# Mutating a nanobody against the toxin RelE

The target is RelE, the toxin of a bacterial addiction module, or toxin–antitoxin pair. Its site combines loops with parts of helices and a strand, and is rich in histidines and acidic residues.

Target sequence: MSLKLFRTKIFLKEYQKLSMNDQHYAKYVAYVTALLTNQPLPPEALDHPLKGNFQNYKEFHISGDLLVIYTIEENYLKLIRIGTHAQLFE

Starting nanobody (VHH): QVQLVESGGGLVQAGGSLRLSCVVSGSIFNVIYTGWYRQAPGKQRELVAAIYSDGRAVYVDSVKGRFTISKDNAKKTVYLQMNSLKPEDTADYFCNLRRSGGRGGNVWGQGTQVTVSS

Residues are numbered sequentially along each chain, without an antibody numbering scheme. Initially, the binder's CDR1 meets target L46, H48 and H61, its CDR3 reaches E59, G64, D65, H85 and E90, and its framework and CDR2 add contacts around P43, L46 and G64.

All structures and binding outcomes here are computed, and none has experimental support. Each step mutates the parent sequence, meaning the best design so far.

## Step 1: N106H

Does N106H retain, exceed or fall short of the parent's binding?

Prediction: It falls far short. In CDR3, N106 hydrogen-bonds to target D65 and the G64 backbone and rests against H85. The variant has no reliable placement on the target, so a rigid, polar ring may fit poorly here.

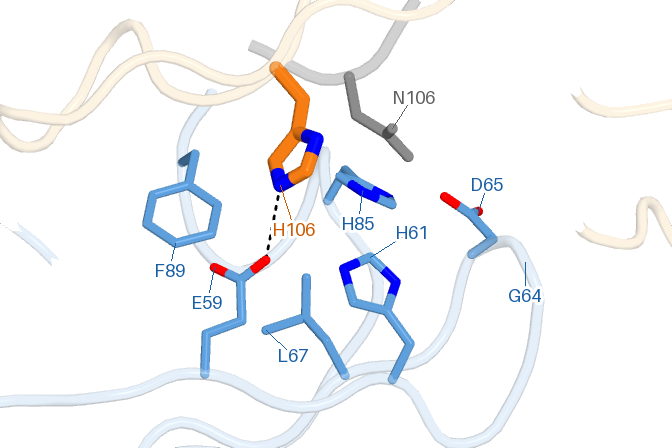
N106H near target G64, D65 and H85, with the old side chain gray, the new one orange and target residues blue. These views use one predicted model apiece and draw its polar contacts as dashes; the text follows the consensus of the predictions, so the two can differ.

## Step 2: Y52S and G102N

Do Y52S and G102N improve recognition of the target?

Prediction: No, recognition worsens greatly. Y52 in CDR2 grazes target L46, D47 and H48, while G102 in CDR3 grazes H85, F89 and E90. The variant's binding mode is uncertain, and these faint contacts do not explain the loss.

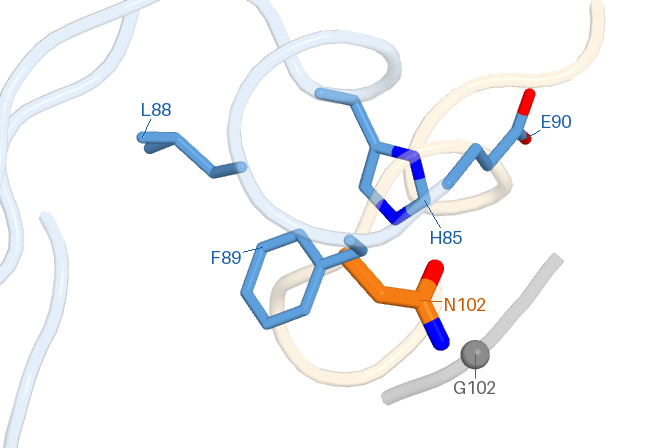
G102N near target H85, F89 and E90, with the variant laid onto the parent's pose.

## Step 3: Y33G

How does Y33G bind compared with the parent sequence?

Prediction: Much more weakly. Y33 in CDR1 lies against target L46 and H48 and hydrogen-bonds to H61. Glycine removes the whole side chain and no dependable complex emerges, suggesting that the ring provides important packing.

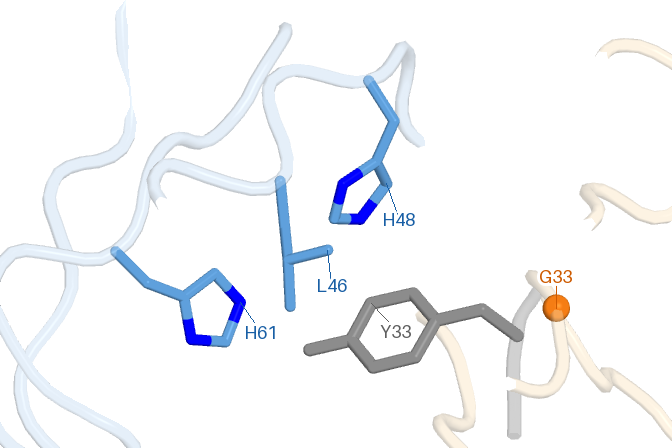
Y33G beside target L46, H48 and H61.

## Step 4: G105F

With G105F, would the binder hold the target more firmly?

Prediction: No, far less firmly. G105 in CDR3 only brushes target H85 and E90, and the variant has no settled position. The loop may need glycine's small size or backbone flexibility.

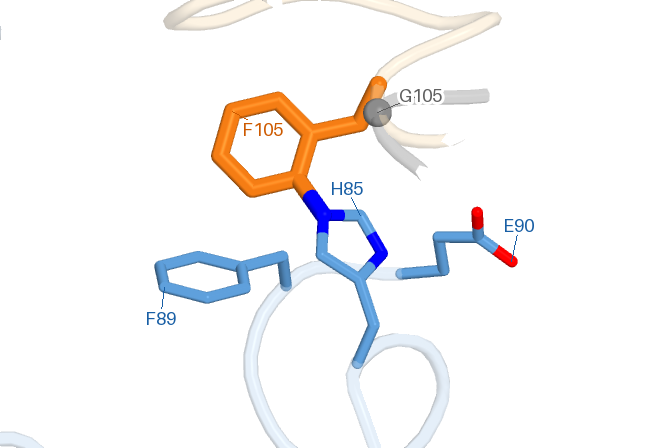
G105F near target H85, F89 and E90.

## Step 5: S100T and G105L

Does the S100T and G105L variant match, surpass or trail the parent's binding?

Prediction: It trails by a wide margin, with no trustworthy pose. S100 in CDR3 skims target K51, and G105 skims H85 and E90. Bulk at 105 is again a plausible cause, though threonine may contribute.

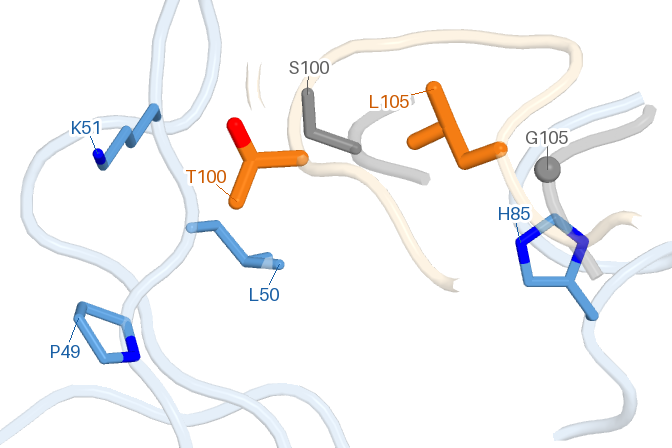
S100T and G105L with target P49, L50, K51 and H85.

## Step 6: I32S and N106S

Do I32S and N106S confer better recognition?

Prediction: No, it is much poorer. I32 in CDR1 packs against target H48, and N106 bonds to G64 and D65. Serine shortens both side chains and could weaken either patch, but the uncertain pose cannot show which.

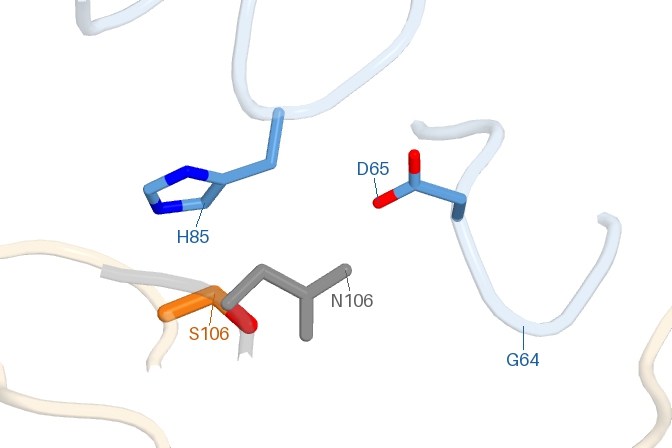
N106S beside target G64, D65 and H85.

## Step 7: I32Q and R103N

How tightly does the I32Q and R103N variant bind relative to its parent?

Prediction: Far more weakly, without a clear docking position. Polar glutamine replaces the isoleucine against target H48, and CDR3 loses the positive arginine beside acidic E90. Either change could be costly.

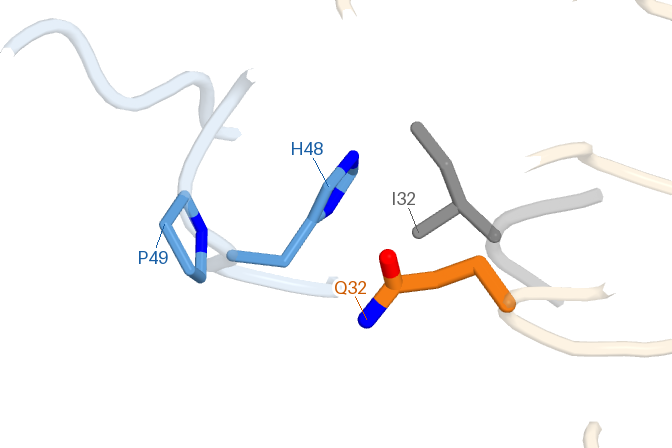
I32Q near target H48 and P49.

## Step 8: R98Y

Would R98Y give a firmer grip on the target?

Prediction: No, a looser one. R98 in CDR3 forms a salt bridge with target E59 and both hydrogen-bonds to and packs against H85. The variant cannot be placed reliably, perhaps because neutral tyrosine cannot replace that charge pairing.

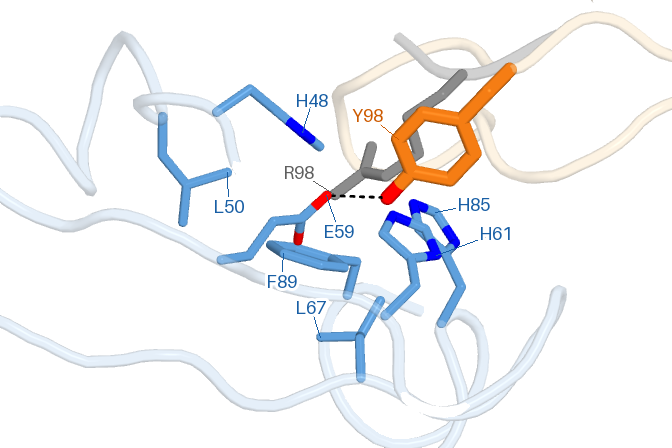
R98Y among target E59, H61 and H85.

## Step 9: Y52S and R98S

Do Y52S and R98S preserve, raise or lower binding?

Prediction: They lower it, and the pose is uncertain. Serine at 98 cannot form the salt bridge to target E59, and serine at 52 removes the ring near L46 and H48. Their effects cannot be separated.

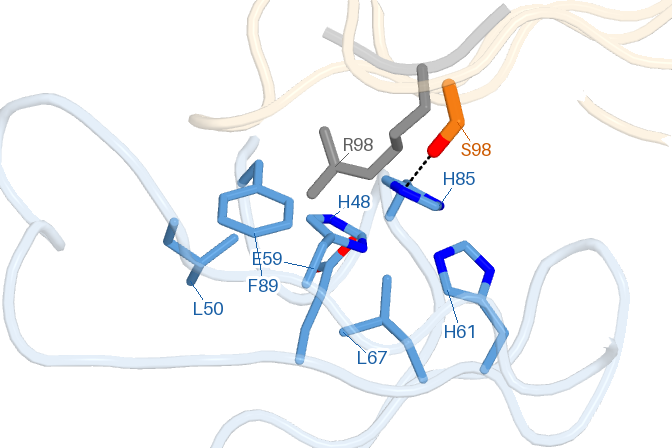
R98S near target E59, H61 and H85.

## Step 10: Y33F and N106L

Is the target recognized better with Y33F and N106L?

Prediction: Yes, recognition improves greatly. F33 keeps the packing against target L46 and H48, and now packs against H61 in place of hydrogen-bonding to it. L106 gives up the bonds to G64 and D65 but stays against H85. Elsewhere, binder A50 and V58 gain contact with target L46, and binder Q44 hydrogen-bonds to target N21.

Burying a polar group costs its interactions with water, so nonpolar side chains may suit these histidine-lined surfaces better. Neither mutation is tested alone, so they share the credit. Both are carried forward in the new parent sequence.

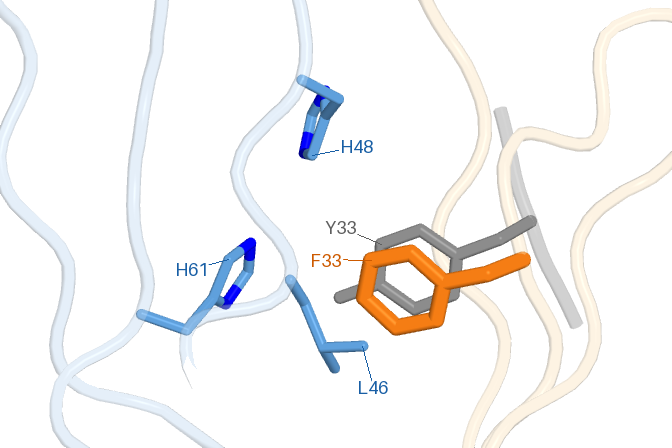
Y33F beside target L46, H48 and H61.

## Step 11: R98E

How does R98E bind compared with this new parent?

Prediction: More weakly. E98 hydrogen-bonds to target H61 and H85 and still packs against H85, but puts a negative charge beside E59. Binder F33 also loses target H61, and binder A50 and V58 lose L46. Replacing a salt bridge with repulsion probably outweighs the added hydrogen bonding.

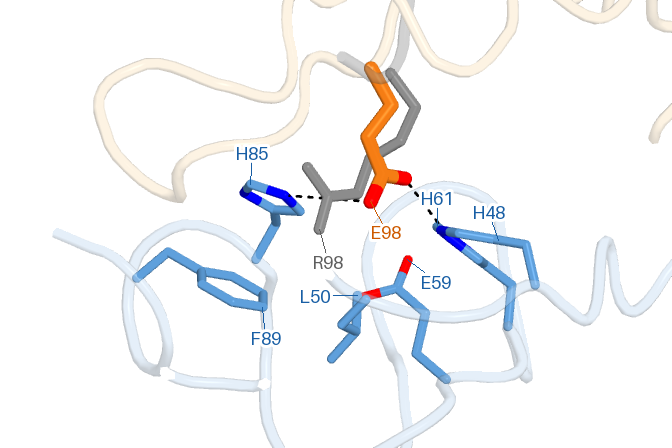
R98E near target E59, H61 and H85.

## Step 12: G102K and L106M

Would G102K and L106M make the binder hold on more firmly?

Prediction: No, less firmly. K102 reaches target N53, whereas glycine lay near H85 and F89, and M106 meets H85 as leucine does. Binder F33 loses its packing with target H48, and binder Q44 and R98 lose their hydrogen bonds to N21 and H85. The pair seems to disturb the wider fit.

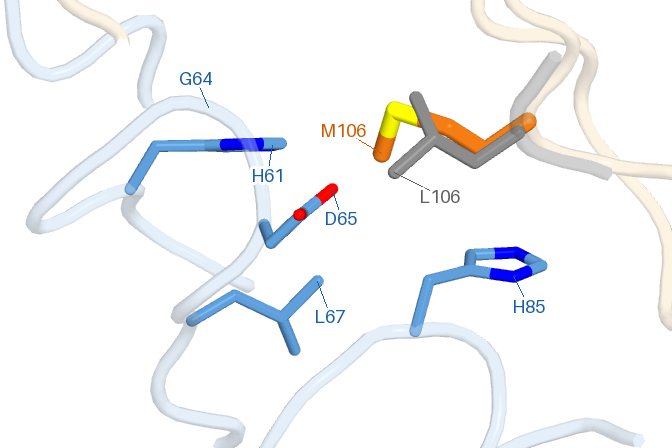
L106M near target G64, D65 and H85.

## Step 13: S100L

Does S100L retain, exceed or fall short of the parent's binding?

Prediction: It roughly retains it. Serine scarcely reaches target K51, while leucine packs against L50 and K51, and binder Y52 gains a hydrogen bond to the target's D47 backbone. These added contacts bring no clear benefit, and the mutation is not kept.

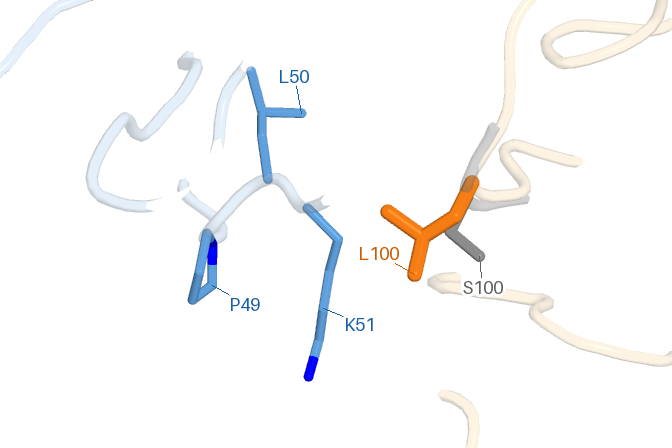
S100L beside target P49, L50 and K51.

## Step 14: R98S and S100Y

Do R98S and S100Y improve recognition?

Prediction: No, it worsens. Y100 gains packing against target L50 and K51, but S98 makes no lasting contact where arginine engaged E59 and H85. Losing arginine is the likelier cause, since its other replacements also fare worse.

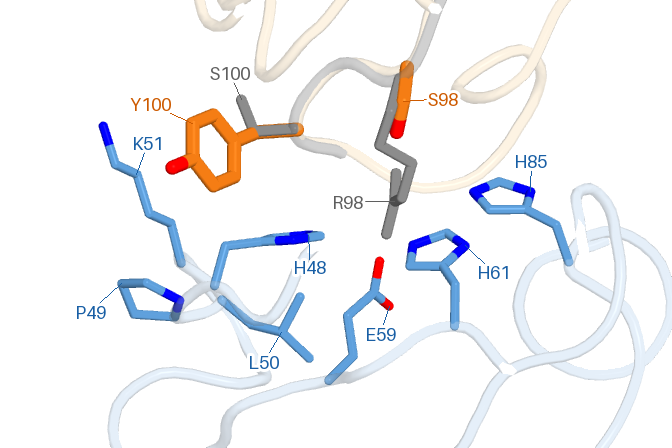
R98S and S100Y with target L50, K51, E59 and H85.

## Step 15: R98V and G102W

How does binding with R98V and G102W compare with the parent's?

Prediction: It is much weaker, with no credible pose. Valine cannot pair with target E59 or hydrogen-bond to H85, and tryptophan adds bulk where glycine only brushes H85 and F89. Both may contribute.

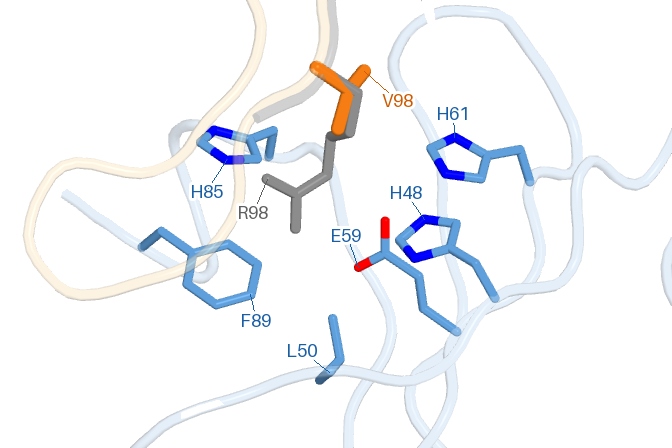
R98V near target E59, H61 and H85, with the variant laid onto the parent's pose.

## Step 16: G102S

With G102S, would the hold on the target be firmer?

Prediction: No, about as firm as before. Serine turns a glancing contact with target F89 into packing, and binder Y52 hydrogen-bonds to the target's D47 backbone. A small side chain appears tolerated here, but the parent sequence keeps glycine.

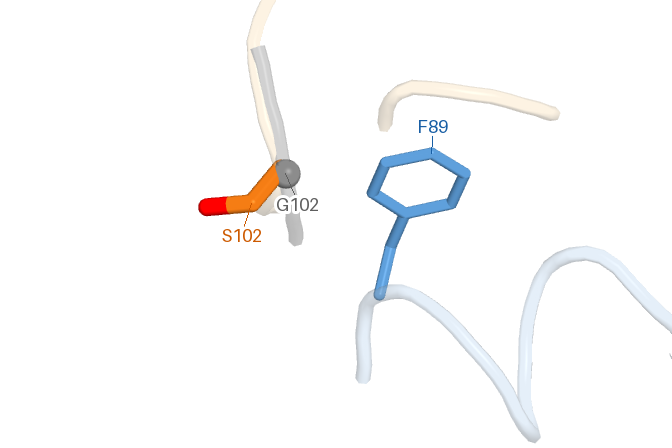
G102S beside target F89.

## Step 17: F33Y and L106Y

Does the F33Y and L106Y variant equal, beat or trail the parent's binding?

Prediction: It trails. Y33 regains the hydrogen bond to target H61 but loses packing against H48 and H61. Y106 extends from H85 to H61 and G64, bonding to the G64 backbone, and binder Y52 packs against target L46. However, binder W108 loses its contacts with D65, and R98 stops packing against H85. The new contacts may come at the expense of better ones nearby.

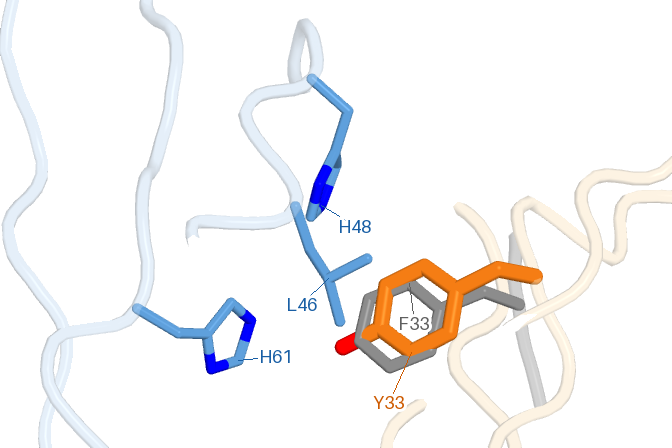
F33Y beside target L46, H48 and H61.

## Step 18: Y52W

Does Y52W confer improved recognition of the target?

Prediction: Yes, recognition improves. Tyrosine only grazes target L46 and D47, whereas tryptophan packs against L46 and H48. Its broader ring probably covers more of the patch that F33 also contacts. The mutation is kept.

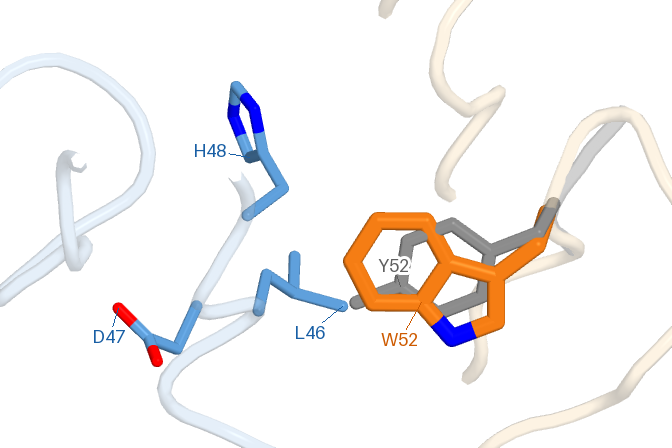
Y52W beside target L46, D47 and H48.

## What RelE wants from a binder

The best design carries Y33F, Y52W and N106L. It has a confidently modelled interface and is predicted to bind far better than the starting nanobody.

Final sequence: QVQLVESGGGLVQAGGSLRLSCVVSGSIFNVIFTGWYRQAPGKQRELVAAIWSDGRAVYVDSVKGRFTISKDNAKKTVYLQMNSLKPEDTADYFCNLRRSGGRGGLVWGQGTQVTVSS

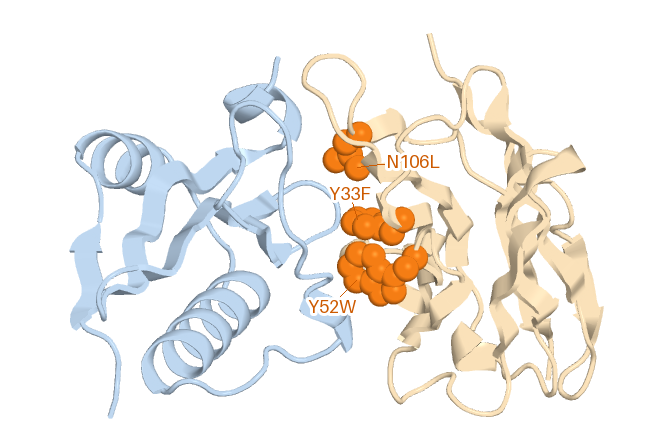
The final complex, with the target pale blue, the binder pale orange and side chains that differ from the start as orange spheres.

The predictions favor nonpolar and aromatic cover over target L46, H48 and H61, supplied by binder I32, F33 and W52, with L47, A50 and V58 also meeting L46. They favor a long, positive side chain at binder position 98, where arginine engages target E59 and H85, and leucine at 106 against H85, in combination with F33.

Around this core, binder Y37 and W108 cover target G64, and hydrogen bonds link binder W108 to target D65, Q44 to N21 and H24, and the G104 backbone to E90. These positions are never mutated, so their importance is untested.

The predictions argue against replacing R98, stripping the ring from 33, putting histidine at 106 or adding bulk at 105. Polar residues at 32, serine at 52 and larger residues than serine at 102 also look unfavorable, though only in paired mutations. Extra contact from leucine at 100 or serine at 102 brings no clear predicted gain.